The binder covers a patch of mostly β-strand surface, with neighbouring loops and a short stretch of helix, on a GNAT family N-acetyltransferase from an Alphaproteobacteria bacterium. It is a 69-residue minibinder that meets this patch with its first strand and first helix.

Target sequence: MMATLIRRATADDAARIGAIARAAYAKYVSRIGREPAPMVADFAGHIAAEHVVVVKTAGVVDGYMVAWAETDAYFVDNIAVGPARQGRGLGRKLMAHAADEAKRRHLPAIRLYTNAAMTENLSMYAHMEFIETHRVVEKGFARVYMRWTVPAGEK

Starting binder: SRRLVARFHGASVADTNRLFVRLARLARRAAARGERRIDPEALASLNEEFRLESGRPGARVDAEVRDDD

Nothing here has been assayed: all structures and effects on binding are a model's predictions. Each candidate is made from, and compared with, the best design so far, called the parent sequence. Replacements are always in the binder.

## Candidate 1

Binder Leu4, in the first strand, packs against target Val137 and shares a backbone hydrogen bond with it. Val13, in the first helix, has no steady target contact. What does L4F/V13R do?

Result: The candidate scores above the start and becomes the parent sequence. Phe4 keeps both interactions with Val137, and Arg13 finds no steady partner in this structure. The contacts do not explain the gain, and neither replacement can take sole credit.

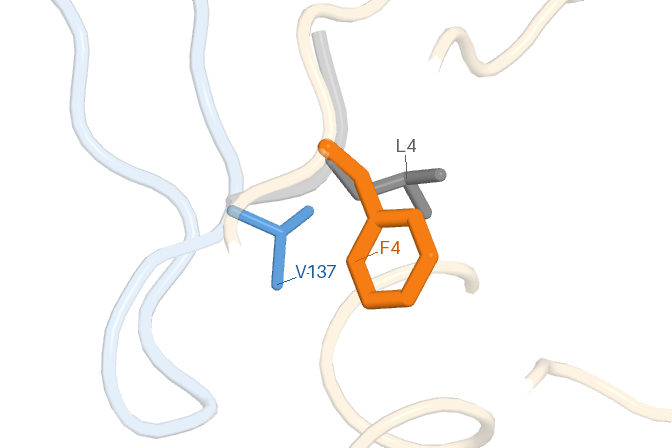
L4F beside target Val137, with the old side chain gray, the new one orange and target residues blue. In every panel, a dashed line is a polar contact in that particular model; a bond that most other predictions lack is treated as absent in the text.

## Candidate 2

On the first helix, Asn17 touches target Ala116 and hydrogen-bonds to Arg135. Phe20 lies against target Ala116, Arg135, Val136, Val137, Ala142, Arg143 and Val144. How does N17H/F20E fare?

Result: It ranks far lower, and the model cannot place it reliably on the target. Burying a carboxylate in a largely nonpolar site is probably costly, though His17 may contribute.

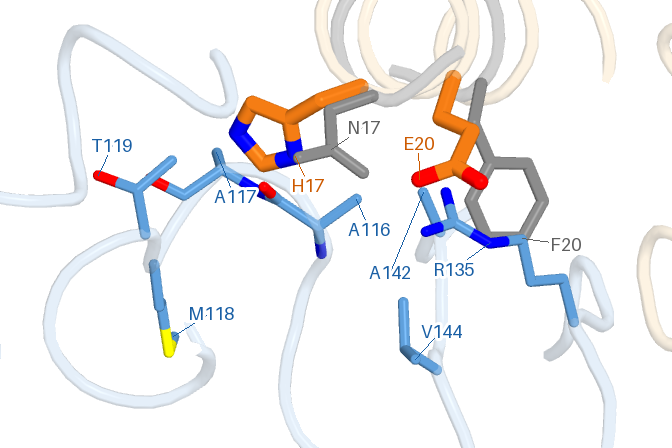
N17H/F20E laid onto the earlier design's pose, near target Ala116, Arg135, Ala142 and Val144.

## Candidate 3

Further along that helix, Arg25 hydrogen-bonds to the backbone of target Arg31. Arg28 bonds to the backbones of target Ile32 and Gly140, and rests against Gly140 and the like-charged Arg34. What follows from R25K/R28E?

Result: The pair is predicted to bind worse. Glu28 forms a salt bridge with Arg34, but Lys25 only grazes Ile32, the arginines' hydrogen bonds are gone, and binder Phe4 and Leu23 leave Val137. The new charge pair apparently cannot make up for these losses.

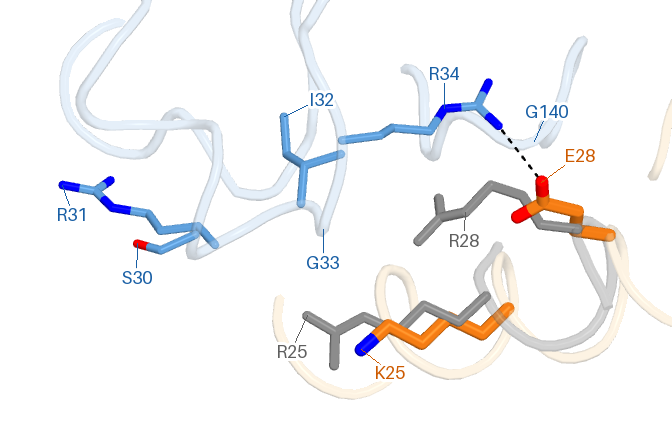
R25K/R28E with target Arg31, Ile32, Arg34 and Gly140.

## Candidate 4

Phe4 lies on target Val137, and Phe20 sits amid Ala116, Val137, Ala142 and their neighbours. Where does F4L/F20W rank?

Result: Far below the parent sequence, with no dependable binding arrangement. Leu4 was compatible with docking in the starting design, so suspicion falls on tryptophan, whose double ring may be too large for the site.

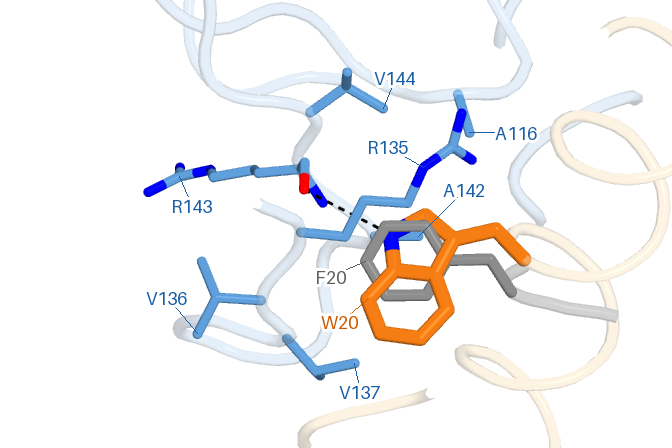
F20W among target Ala116, Arg135, Val137, Ala142 and Val144.

## Candidate 5

Arg3, in the binder's strand, packs on target Val136 and Glu138 and forms a salt bridge with the latter. Phe20 occupies its broad site around Val137 and Ala142. What is the effect of R3I/F20Y?

Result: Predicted binding is far worse, and the binder's placement is uncertain. Isoleucine cannot make the salt bridge, and tyrosine brings a hydroxyl into nonpolar surroundings. Either could be responsible.

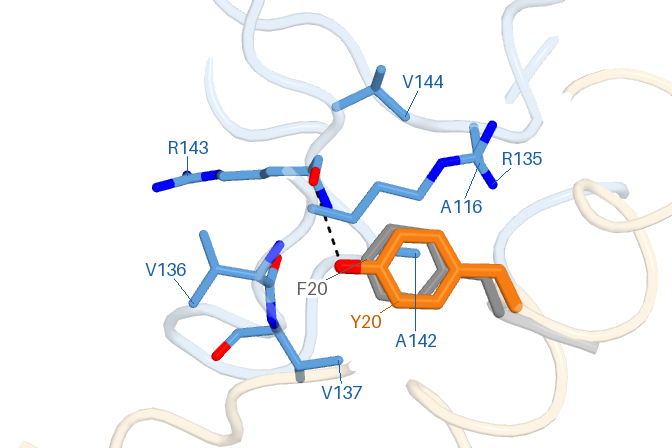
F20Y with target Ala116, Arg135, Val137 and Val144.

## Candidate 6

On the first helix, Ala24 packs against target Val137 and Ala142, while Ala27 just brushes Val137. How does A24Y/A27W compare?

Result: It scores far below the parent sequence. Both rings reach Val137, but position 24 loses Ala142, binder Phe20 loses Arg143 and Val144, and Val21 loses Ala116. The added bulk seems to push the helix out of its seat.

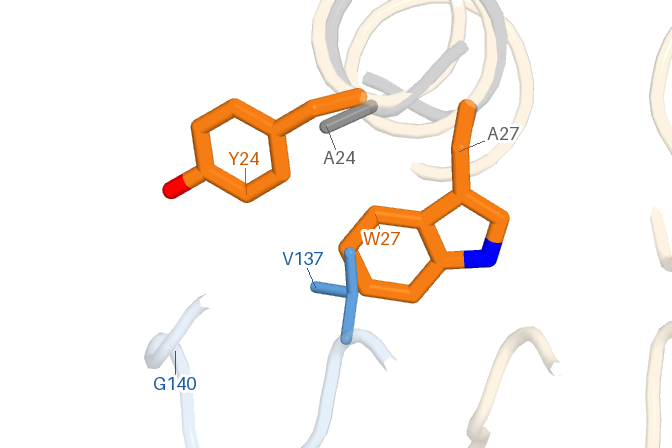
A24Y/A27W near target Val137 and Gly140, with the old binder laid onto the new pose.

## Candidate 7

Phe4 pairs with target Val137, and Phe20 spreads across Ala116 and the strand residues from Arg135 to Val137 and Ala142 to Val144. What happens with F4H/F20L?

Result: It ranks about level, and the parent sequence stays. His4 keeps the packing and backbone bond to Val137. Leu20 holds Ala116, Arg135, Val137 and Ala142 but not the rest of the site. Binder Thr16 gains a hydrogen bond to Arg135 as Ala6 loses its own. Leucine appears to cover enough of the site, at least alongside His4.

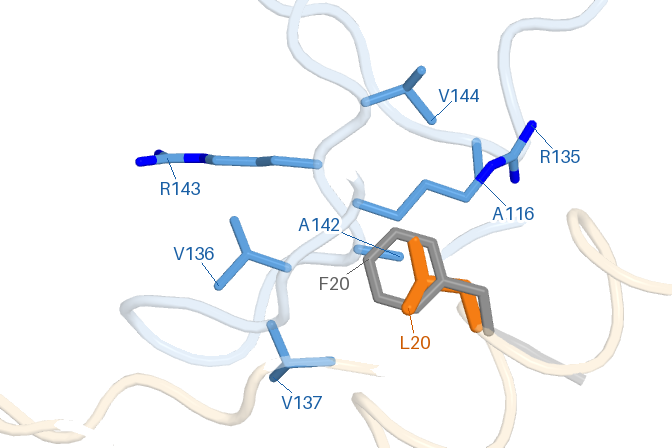
F20L against target Ala116, Arg135, Val137 and Ala142.

## Candidate 8

Arg25 donates a hydrogen bond to the backbone of target Arg31, and Ala27 sits at the fringe of Val137. What does R25F/A27I bring?

Result: The candidate ranks far lower and has no trustworthy docked structure. Phenylalanine cannot supply that hydrogen bond, and branched isoleucine may crowd Val137, but the two effects cannot be separated.

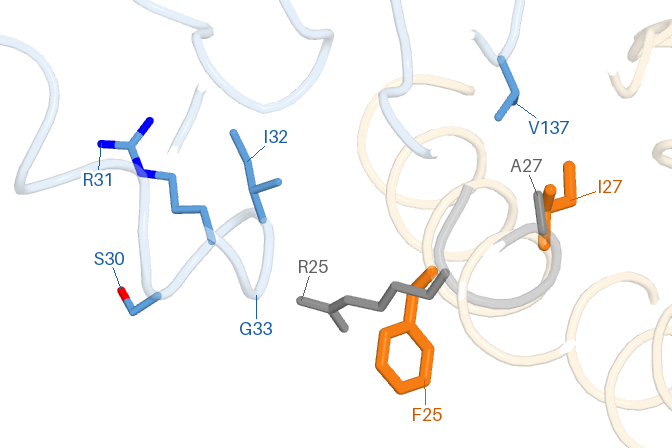
R25F/A27I near target Arg31, Ile32 and Val137.

## Candidate 9

Ala6 joins the binder's strand to target Arg135 through a backbone hydrogen bond, while Arg25 reaches the backbone of Arg31. How does A6I/R25K score?

Result: Below the parent sequence. Ile6 keeps the backbone bond, but Lys25 has no steady contact. Binder Phe4 no longer packs on Val137, nor Val21 on Ala116 and Ala117. Both candidates with Lys25 lose the bond to Arg31, suggesting that arginine's reach matters beyond its charge, though neither tests it alone.

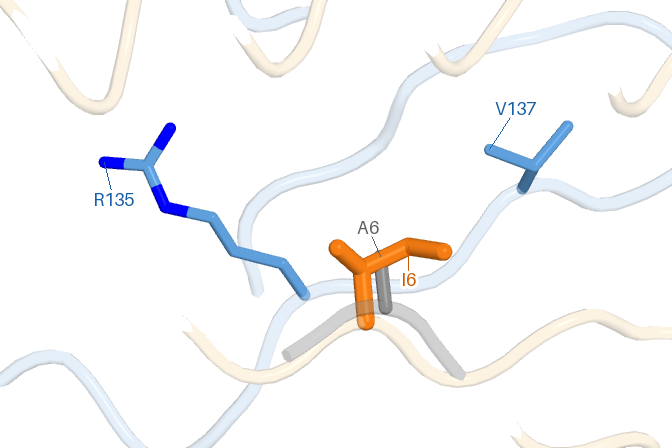
A6I beside target Arg135 and Val137.

## Candidate 10

Phe8, in the binder's strand, lies against target Arg135, and Ala24 against Val137 and Ala142. What is predicted for F8Q/A24L?

Result: Much worse binding, with the model unsure where the binder sits. Glutamine removes an aromatic face from Arg135, and leucine may overfill the space at position 24.

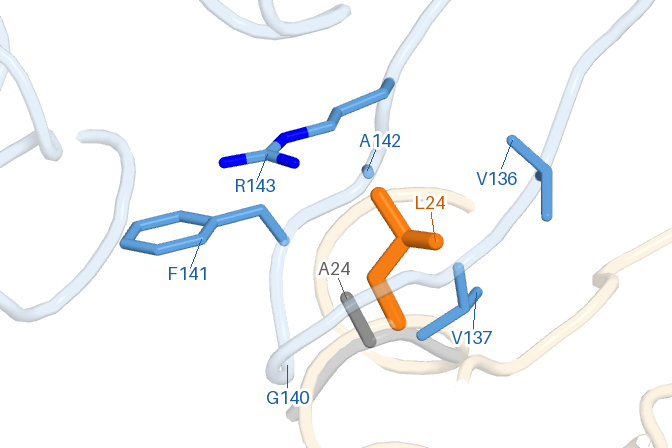
A24L laid onto the earlier design's pose, near target Val137, Phe141 and Ala142.

## Candidate 11

Phe20 covers the site around target Val137 and Ala142, and its neighbour Val21 touches the loop residues Ala116 and Ala117. How does F20M/V21A do?

Result: It scores far below the parent sequence, and no reliable complex emerges. A flexible methionine next to a shortened side chain may leave too little firm packing, even though both remain nonpolar.

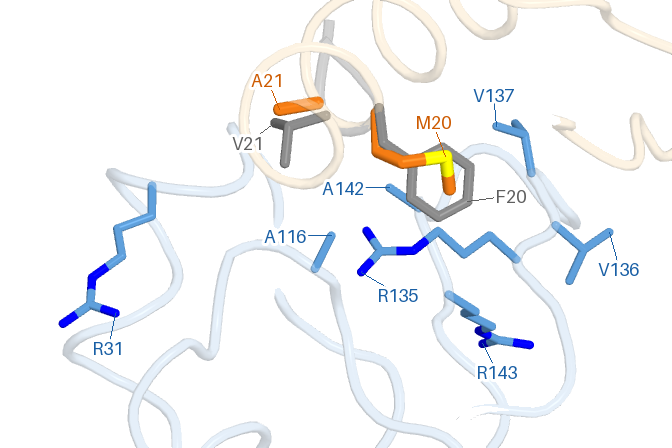
F20M/V21A with target Ala116, Arg135, Val137 and Ala142.

## Candidate 12

Thr16, on the first helix, packs against target Arg135. Arg28 lies on Arg34 and bonds to the backbones of Ile32 and Gly140. What does T16N/R28K change?

Result: The ranking falls a long way, and the docking becomes uncertain. Lysine keeps the charge but may be unable to bridge both backbone sites as a guanidinium does. Asparagine also lacks threonine's methyl group, so the cause may be shared.

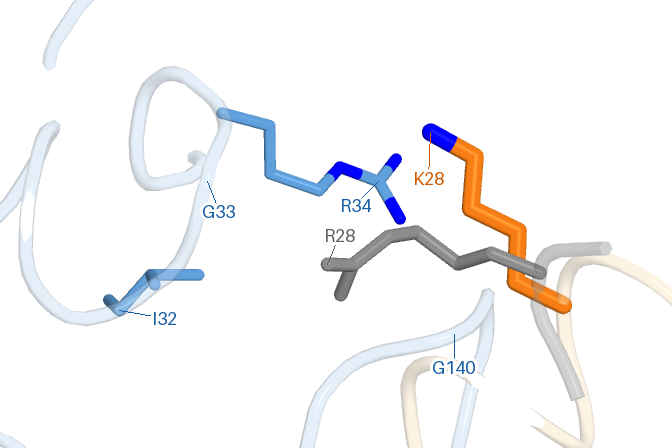
R28K near target Ile32, Arg34 and Gly140.

## Candidate 13

Ala24 faces target Val137 and Ala142 with only a methyl group. What does A24R do on its own?

Result: It is predicted to bind worse. Arg24 keeps both contacts and adds a hydrogen bond to the Gly140 backbone. The binder's Val5, Ala6 and Ala27 gain packing, but Phe4 loses its packing on Val137, Phe20 on Val144 and Val21 on Ala116. As in the candidates with tyrosine or leucine here, a larger side chain probably disturbs the fit.

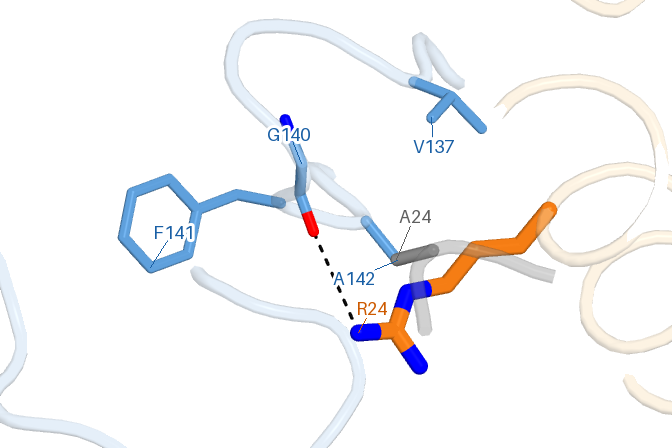
A24R with target Val137, Gly140, Phe141 and Ala142.

## Candidate 14

Phe20 spans its site from target Ala116 across Val137 to Val144. How does F20I rank by itself?

Result: Lower than the parent sequence. Ile20 retains Arg135, Val136, Val137 and Ala142 but misses Ala116, Arg143 and Val144, and binder Thr16 trades packing on Arg135 for a hydrogen bond. Since leucine still reached Ala116, shape seems to matter here as well as hydrophobicity.

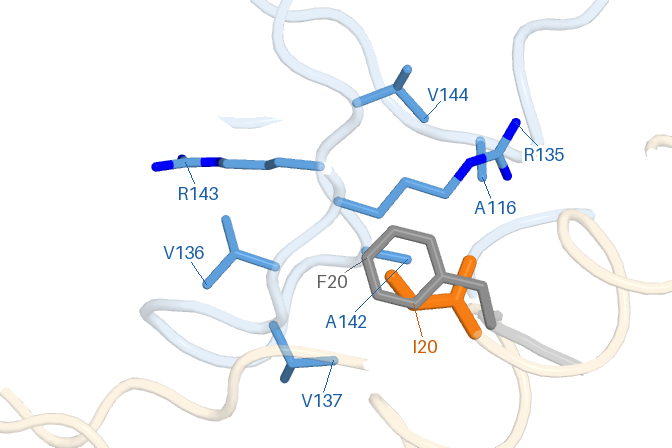
F20I among target Ala116, Arg135, Val137, Ala142 and Val144.

## Candidate 15

Ala27 makes only glancing contact with target Val137. What comes of A27S?

Result: It scores above the parent sequence and takes its place. Ser27 touches Val137 just as lightly, so the contacts leave the gain unexplained. A small polar group may simply suit this edge of the interface.

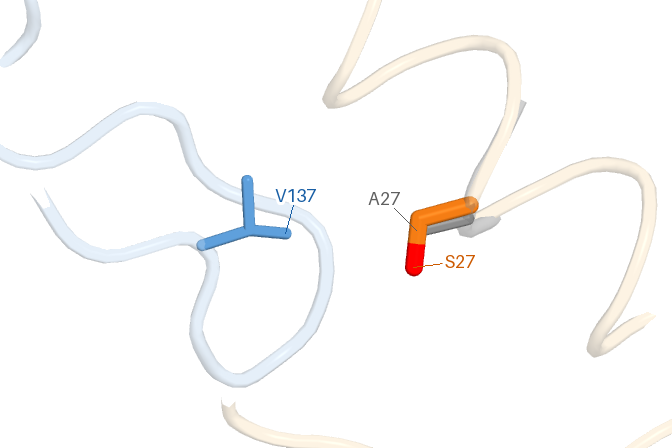
A27S next to target Val137.

## Candidate 16

In the present parent sequence, Arg13 forms a salt bridge with target Glu132, close to the like-charged Arg135. Leu23, on the same helix, packs against Val137. How does R13K/L23F fare?

Result: It ranks far lower, without a credible position on the target. Lysine may reach Glu132 less well, or phenylalanine may crowd Val137; the pair does not reveal which.

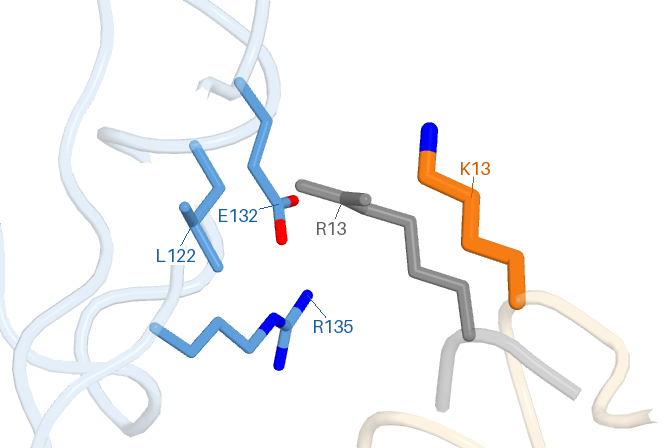
R13K near target Leu122, Glu132 and Arg135.

## Candidate 17

Neither Ala14 on the first helix nor Leu52 on the second has a steady contact with the target. What does A14E/L52A do?

Result: The candidate is predicted to bind better and is carried forward. Neither new residue touches the target steadily, so any benefit is presumably indirect, perhaps through the binder's own fold or charge.

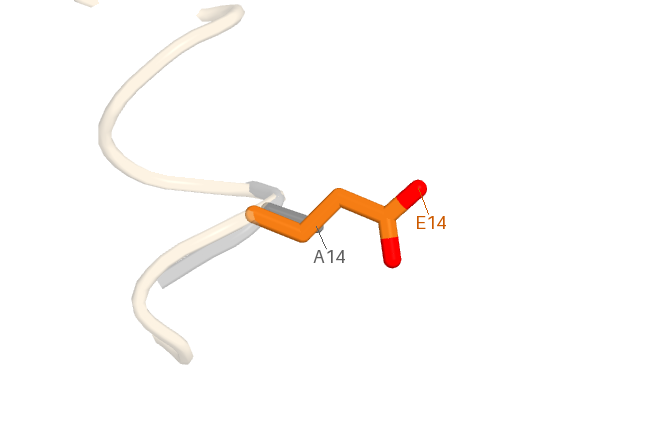
A14E, with no target residue close enough to be drawn.

## What the target wants

Candidate 17 is the best design overall. It carries L4F/V13R/A14E/A27S/L52A, ranks far above the start and has a confidently predicted interface.

Final binder: SRRFVARFHGASREDTNRLFVRLARLSRRAAARGERRIDPEALASLNEEFRAESGRPGARVDAEVRDDD

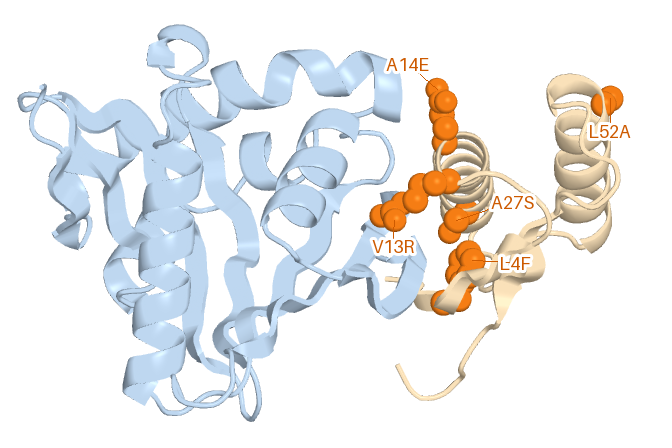
The final complex, with the target pale blue, the binder pale orange and side chains that differ from the start as orange spheres.

The predictions favor a binder strand paired with the target's, with backbone bonds from position 4 to Val137 and from position 6 to Arg135. Position 4 accepts more than one side chain, phenylalanine being the one retained. Alongside, Arg3 meets target Glu138 and Phe8 covers Arg135.

On the helix, they favor phenylalanine in the broad, largely nonpolar site at position 20. Leucine scores comparably when paired with His4, isoleucine does worse, and candidates with glutamate, tryptophan, tyrosine or methionine do far worse, each with a second replacement. Binder Thr16, Asn17, Val21 and Leu23 complete the contacts with target Arg135, Ala116, Ala117 and Val137. Small residues are preferred at 24 and 27: alanine, which ends up against target Phe141 and Ala142, and serine.

Around the rim, the best design has Arg13 paired with target Glu132, Arg25 bonded to the backbone of Arg31, and Arg28 to those of Ile32 and Gly140. The predictions argue against exchanging these arginines for lysine or reversing the charge at 28, although those changes were only tried in pairs. They also disfavor added bulk near target Val137 at positions 24 and 27, where a new contact can come at the expense of packing elsewhere.